# Editing a minibinder against a ribonuclease A-domain protein

The target, a ribonuclease A-domain protein from Pseudocrenilabrinae: MKVQCACLLLLSAAVLSQTYKDFKRKHILPRKGSHDCNNMMINVNDINQCKSINTFMKDKVTLVVALCSTNKKGFVTHKFDVIDCIMISSKPCLYQMLTLRKNKRIKCENGLPVHLEA

The starting binder, 71 residues long: QLADPADVERAMRFLASYPDDPFLQMILRFLERNAGRISARLLRRILIIVGVYNENYRGDGAEVSVEFEDD

This is the structural model for those sequences.
């Protein structure tokens, strides 16, 4: 007899962990290195992809997680200092940096940020 | 290769039509300071950024800044 409930719970936890890891990779400014869009976008783009616009939040990931801890499911809006990397060439992928402060909506799932709305 | 002066002037006229937008006016002042020595590549980048700004940020209450690379 298979333990199907335990397997489904482990799969759901693995999916949430992966979507949170993807959120951090795409949208949390790296702590080390220069804030150079051309370098940062290497980790965001898939092979043969030049994403047209990507937002990195300058706020610490601990702040972002705390916002989802009080609003475990659904959207939360918060004003962030952000860097937008704007594609200026696709062959090669080259980006221009914009620095902004604006409201952004974050989707939370089980207390973790999983999506940044535009 | 330097930008065509007619293209620079057209860009400046477009930016001048937004006198109350501080971001677009900052770009206008940059073009005015560099009009005779701006490369075609830099002008193209500026025009892309102006277009993206107009579509995504103008009128949104966002505070926006940009630094262009040295020419």

The site lies mainly on the target's strands, where hydrophobic Ile53, Ile86, Ile88, Leu98 and Leu100 sit among polar Asp84, Gln96, Lys102 and Lys104. The starting binder meets it with its third helix, neighbouring loops and a short strand that pairs with the backbone of target Thr99 and Arg101.

All structures and binding outcomes here are computed rather than measured. Each variant is compared with its parent, the best design up to that point. Residues belong to the binder unless marked as the target's.

## Valine in place of Ser65

By your best estimate, does valine in place of Ser65 strengthen, weaken or preserve binding?

Prediction: It weakens binding greatly, by this estimate. Ser65, in the binder's strand, forms a backbone hydrogen bond with target Thr99, whereas the variant cannot be placed reliably on the target. Valine has the same backbone groups and usually suits strands, so that bond alone does not explain the loss. Ser65 stays.

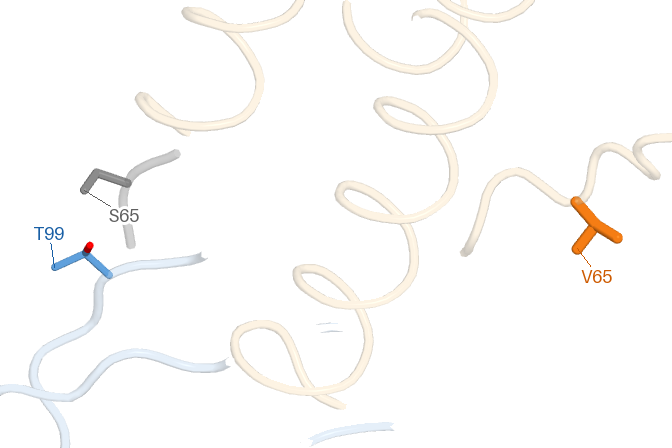
Valine (orange) in place of Ser65 (gray) beside target Thr99 (blue), with the variant laid onto the parent's pose. Only one of the repeated predictions is pictured each time, with dashes for its possible hydrogen bonds; the text follows the consensus of the predictions, so the two can differ.

## Tyrosine in place of Val66

True or false: with tyrosine in place of Val66, the variant is expected to bind less tightly than the parent.

Prediction: True, far less tightly. Val66, in the loop after the strand, rests against target Gln96 and Leu98. With tyrosine, no dependable binding arrangement emerges, perhaps because the ring does not fit a space suited to valine. The edit is dropped.

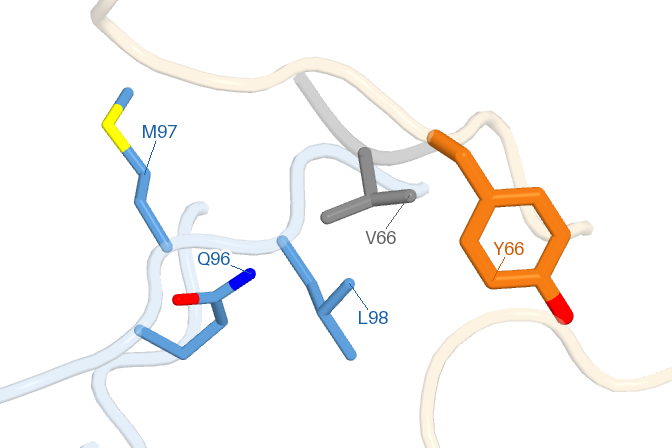
Tyrosine in place of Val66, with target Gln96, Met97 and Leu98.

## Glutamine in place of Met12, leucine in place of Asn56

Is the binder improved by these two edits?

Prediction: It appears not; modelled binding worsens sharply. Met12, in the first helix, has no lasting target contact, and Asn56, in the third, only grazes target Ile53 and Lys102. The variant's position on the target is uncertain. Glutamine might disturb the fold, or leucine might suit this partly polar spot poorly. Neither edit is kept.

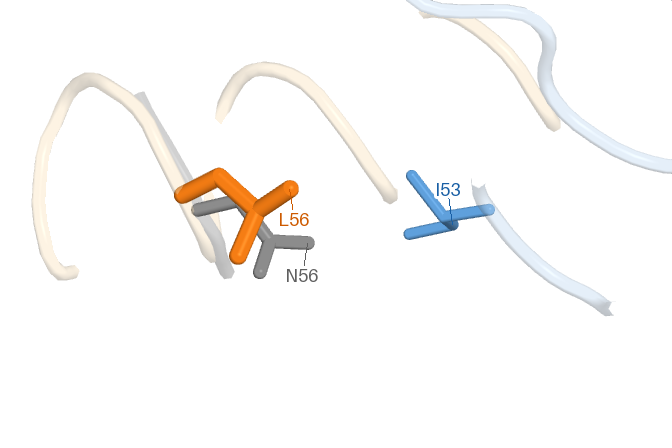
Leucine in place of Asn56 near target Ile53, overlaid on the parent's pose.

## Alanine in place of Arg13, asparagine in place of Glu55, alanine in place of Val64

After these edits, is the binder predicted to bind more or less avidly?

Prediction: Much less avidly, it seems. Of the three original residues, only Val64, in the strand, touches the target steadily, at Leu100; the other two sit in helices. The variant finds no convincing fit. Alanine may remove useful hydrophobic bulk at position 64, though that edit is not isolated. The parent stands.

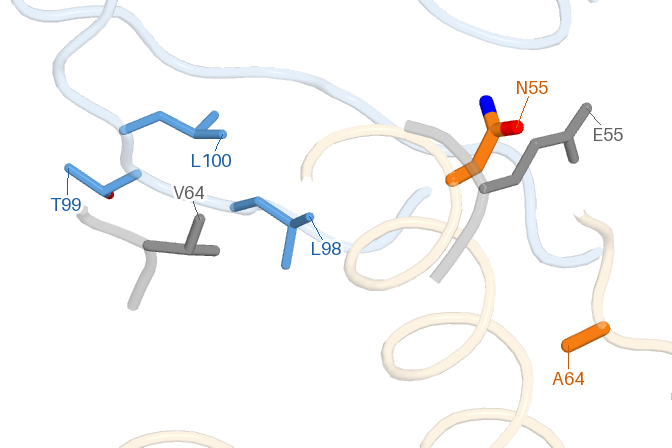
Alanine in place of Val64 and asparagine in place of Glu55, overlaid on the parent's pose with target Leu98, Thr99 and Leu100.

## Glutamate in place of Leu47, asparagine in place of Glu55

What happens to computed affinity when this pair is introduced?

Prediction: Computed affinity rises. Both positions lie in the third helix, and neither holds a target contact before or after. Elsewhere, Tyr57 gains packing against target Asp84 and Val64 against target Leu98, while Arg44 loses its hydrogen bond to the backbone of target Ile88. The binder may settle a little differently, but neither edit can take sole credit. This variant becomes the parent.

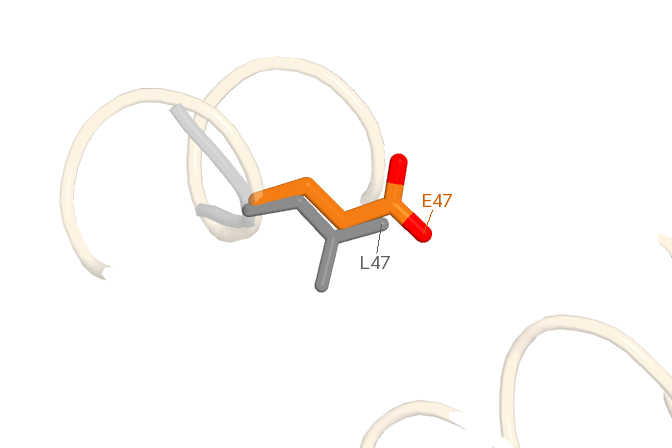
Glutamate in place of Leu47, with no target residue close enough to draw.

## Glutamate in place of Phe14, aspartate in place of Tyr18, alanine in place of Val64

Would you estimate that these edits strengthen, weaken or preserve binding?

Prediction: They weaken it greatly, by this estimate. Phe14, in the first helix, and Tyr18, in a loop, make no regular target contact, while Val64 lies against target Leu98 and Leu100. The variant has no trustworthy placement. Alanine at position 64 has now appeared in two large losses, which casts suspicion on it without proving the case. All three edits are discarded.

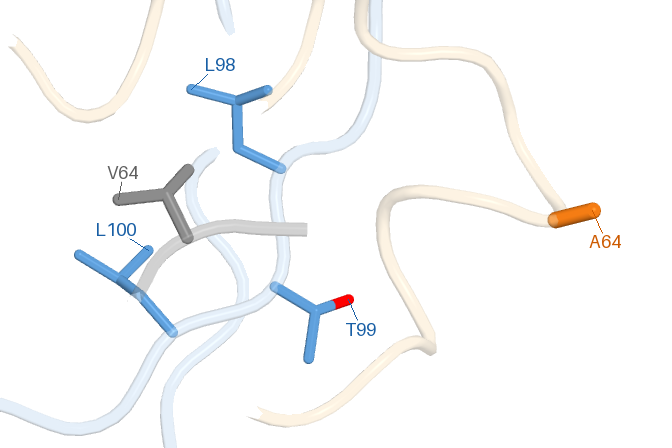
Alanine in place of Val64, overlaid on the parent's pose with target Leu98, Thr99 and Leu100.

## Arginine in place of Ala35, arginine in place of Asn56, threonine in place of Glu67

True or false: this variant is expected to bind less tightly than the parent.

Prediction: False; it is expected to bind more tightly. Where Asn56 only brushes the target, Arg56 packs against target Ile53, plausibly using its long hydrocarbon stem. In the loops, Thr67 keeps Glu67's backbone hydrogen bond to target Gln96, and position 35 still has no stable contact. Tyr57 loses its packing against target Asp84. Arg56 offers the most visible explanation, but it is not tested alone. All three edits enter the parent.

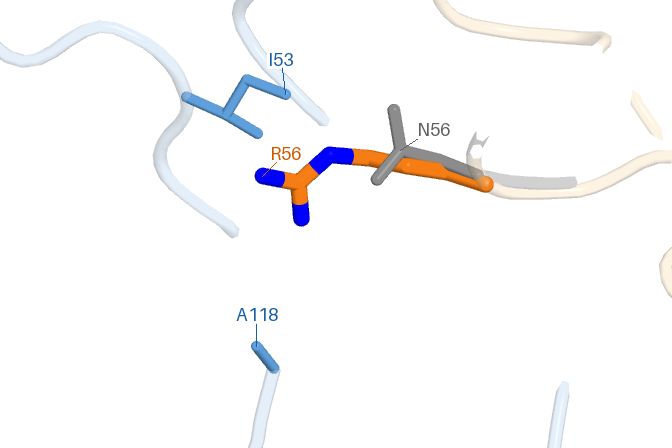
Arginine in place of Asn56, with target Ile53 and Ala118.

## Arginine in place of Glu32, isoleucine in place of Val50

Does this pair of edits improve the binder?

Prediction: It appears not; modelled binding is far worse. Neither Glu32, in the second helix, nor Val50, in the third, engages the target steadily, yet the variant cannot be positioned with confidence. The contacts offer no explanation, although disturbed packing within the binder is possible. The parent is retained.

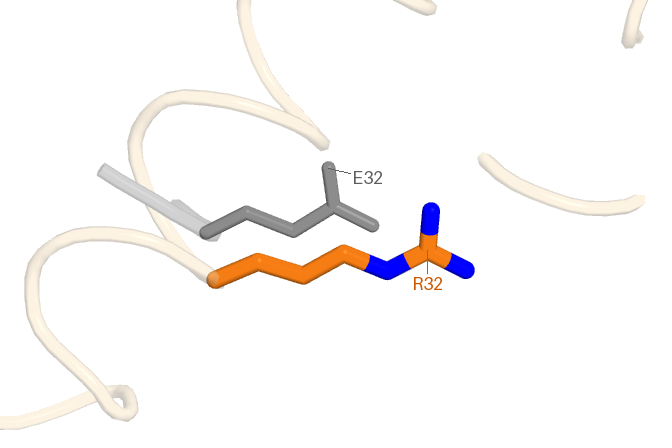
Arginine in place of Glu32, overlaid on the parent's pose, with no target residue near enough to show.

## Glutamate in place of Phe14

With only glutamate in place of Phe14, is binding predicted to be more or less avid?

Prediction: Apparently neither; computed binding looks about the same. Neither side chain maintains a target contact. This suggests that the earlier loss involving Glu14 owes more to Asp18, Ala64 or the combination, although the parent has since changed. Phe14 stays.

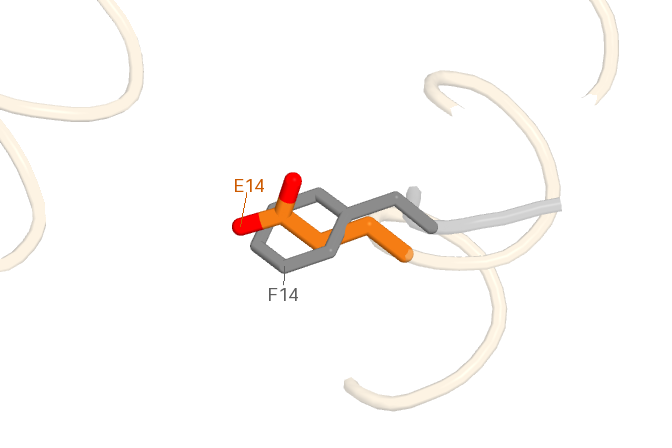
Glutamate in place of Phe14, with no target residue within drawing range.

## Leucine in place of Asp70

What happens to predicted affinity with leucine in place of Asp70?

Prediction: Predicted affinity rises. This position in the binder's tail has no persistent target contact with either side chain, and the only contact change is that Arg45 stops packing against target Gln96. The edit removes a negative charge, but the contacts do not account for the gain. Leu70 is carried forward.

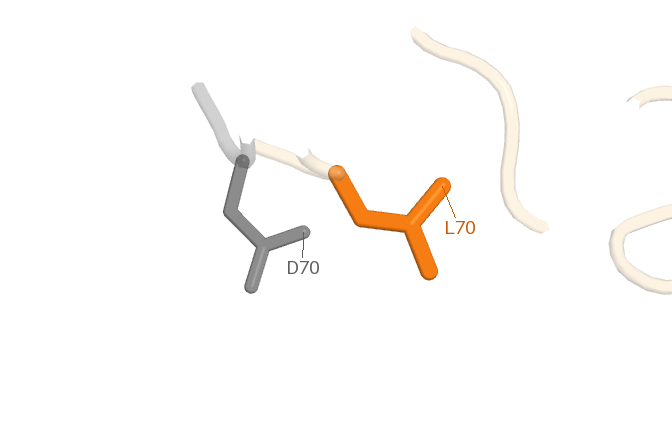
Leucine in place of Asp70, with no target residue close enough to draw.

## Glutamine in place of Met26, proline in place of Glu69

What is your best estimate: do these edits strengthen, weaken or preserve binding?

Prediction: They preserve it, by this estimate. Position 26, in the second helix, lacks a steady target contact either way. In the tail, Pro69 skims target Gln96, which Glu69 does not hold, but so light a touch seems to add little. Neither edit is adopted.

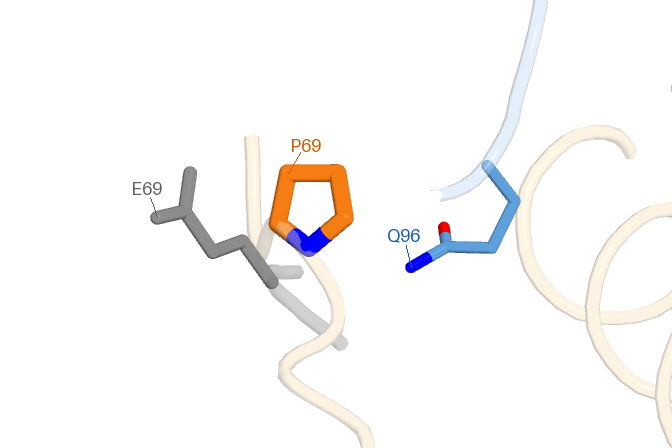
Proline in place of Glu69, with target Gln96.

## Serine in place of Val66

True or false: with serine in place of Val66, the variant is expected to bind less tightly than the parent.

Prediction: True, and by a wide margin. Valine's packing against target Gln96 and Leu98 gives way to an ill-defined complex. Since small, polar serine and bulky tyrosine both fare badly alone, the position probably calls for a compact hydrophobic side chain. Val66 stays.

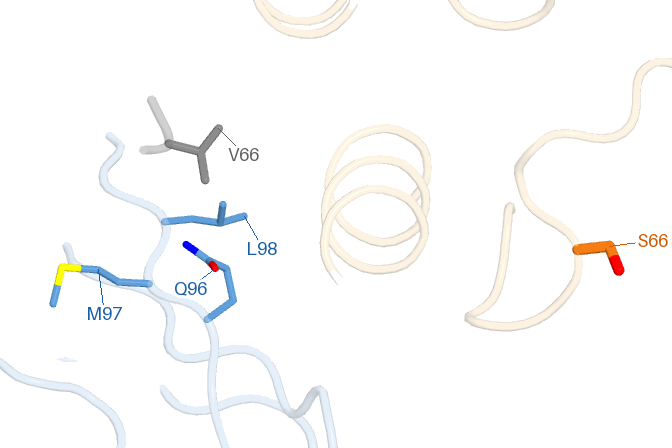
Serine in place of Val66, overlaid on the parent's pose with target Gln96, Met97 and Leu98.

## Isoleucine in place of Val52, proline in place of Val64

Is the binder improved by this combination?

Prediction: It appears not; computed binding worsens greatly. In the third helix, Ile52 keeps valine's contact with target Ile86 and adds target Ile53. Val64 only grazes target Leu98, Thr99 and Leu100 in this parent, whereas Pro64 packs against target Leu98, as does Phe23. However, Asp60 loses its salt bridge to target Lys102, and Glu63 its backbone hydrogen bond to target Arg101. Proline's constrained backbone plausibly distorts the strand, though Ile52 may contribute. Both edits are dropped.

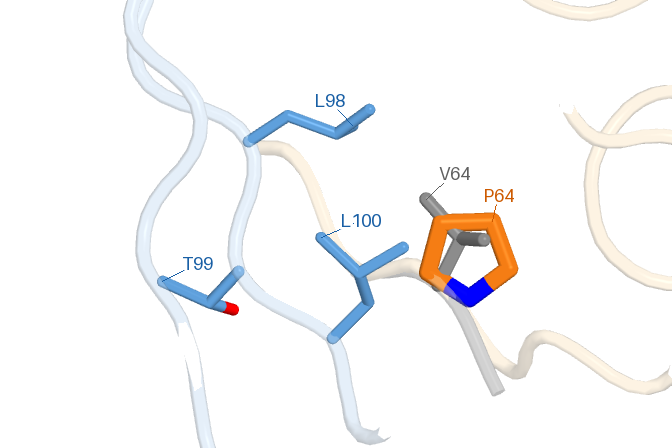
Proline in place of Val64, with target Leu98, Thr99 and Leu100.

## Serine in place of Asp60, leucine in place of Val66

After these two loop edits, is the binder expected to bind more or less avidly?

Prediction: Far less avidly, it seems. Uncharged Ser60 gives up the salt bridge to target Lys102, and Leu66 keeps valine's contact with target Leu98 but loses target Gln96. Val64 regains packing against target Leu98, apparently without compensating. The lost charge pair, the altered shape at position 66 or both could be responsible. The parent stands.

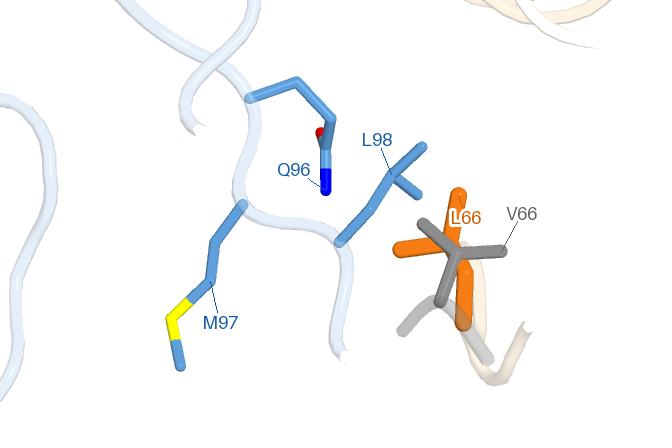
Leucine in place of Val66, with target Gln96, Met97 and Leu98.

## Leucine in place of Ile49, histidine in place of Glu63, methionine in place of Val64

What happens to modelled affinity when these edits are introduced?

Prediction: Modelled affinity falls. In the third helix, Leu49 retains isoleucine's contact with target Gln96 but loses target Ile86. His63 preserves the backbone bond to target Arg101, and the longer Met64 lies against target Leu98 and Leu100. Phe23 also gains packing with target Leu98, and Tyr57 with target Asp84 and Ile86. Added contacts thus guarantee no gain. Isoleucine's fit may matter more, though no edit is isolated, and none is kept.

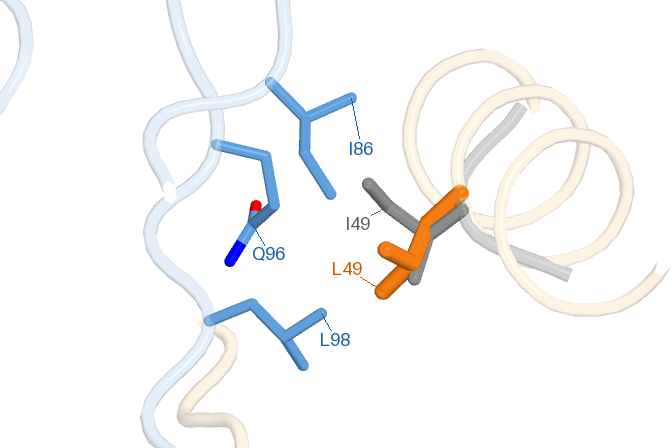
Leucine in place of Ile49, with target Ile86, Gln96 and Leu98.

## Arginine in place of Glu32

Would you estimate that arginine in place of Glu32, alone, strengthens, weakens or preserves binding?

Prediction: It preserves binding, by this estimate. Neither residue has a lasting target contact. Because the charge reversal is tolerated here, the earlier loss more likely stems from Ile50 or from the pairing. The parent is unchanged.

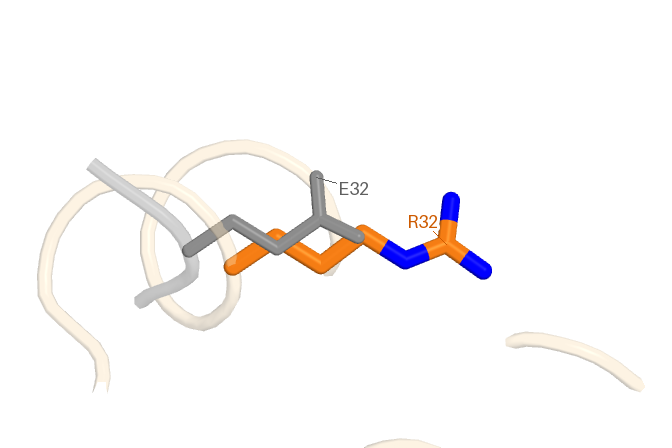
Arginine in place of Glu32, with no target residue near enough to show.

## The resulting design and what the target wants

The best design overall: QLADPADVERAMRFLASYPDDPFLQMILRFLERNRGRISARLLRRIEIIVGVYNNRYRGDGAEVSVTFELD

It carries Arg35, Glu47, Asn55, Arg56, Thr67 and Leu70, and is predicted to bind far better than the starting binder, with a confidently modelled interface.

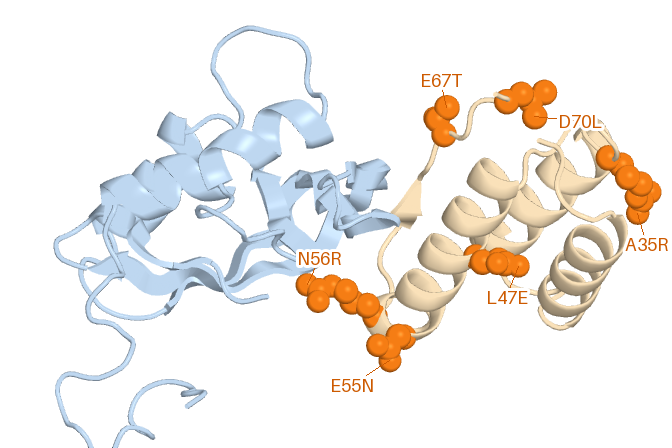
The final complex, with the target pale blue, the binder pale orange and side chains that differ from the start as orange spheres.

The predictions favor a helix that covers the target's hydrophobic strand surface with branched side chains and long arginine stems: Arg45 and Ile48 on target Ile88, Ile49 and Val52 on target Ile86, and Arg56 on target Ile53, despite the like charge of nearby target Lys104. Aromatic Tyr57 lies against target Leu98 and Leu100 and hydrogen-bonds to target Asp84.

Beyond the helix, they favor an acidic residue at position 60 facing target Lys102, and backbone pairing of Glu63 and Ser65 with target Arg101 and Thr99. Valine fares best among the residues tried at positions 64 and 66, with Val66 meeting target Leu98 and joining Phe68 against target Gln96.

The clearest edits to avoid are valine at position 65 and tyrosine or serine at 66. Combined edits also argue, less directly, against alanine or proline at 64, serine at 60, leucine at 49 and isoleucine at 50. Positions without steady target contacts still deserve attention, since edits there accompany both predicted gains and large predicted losses.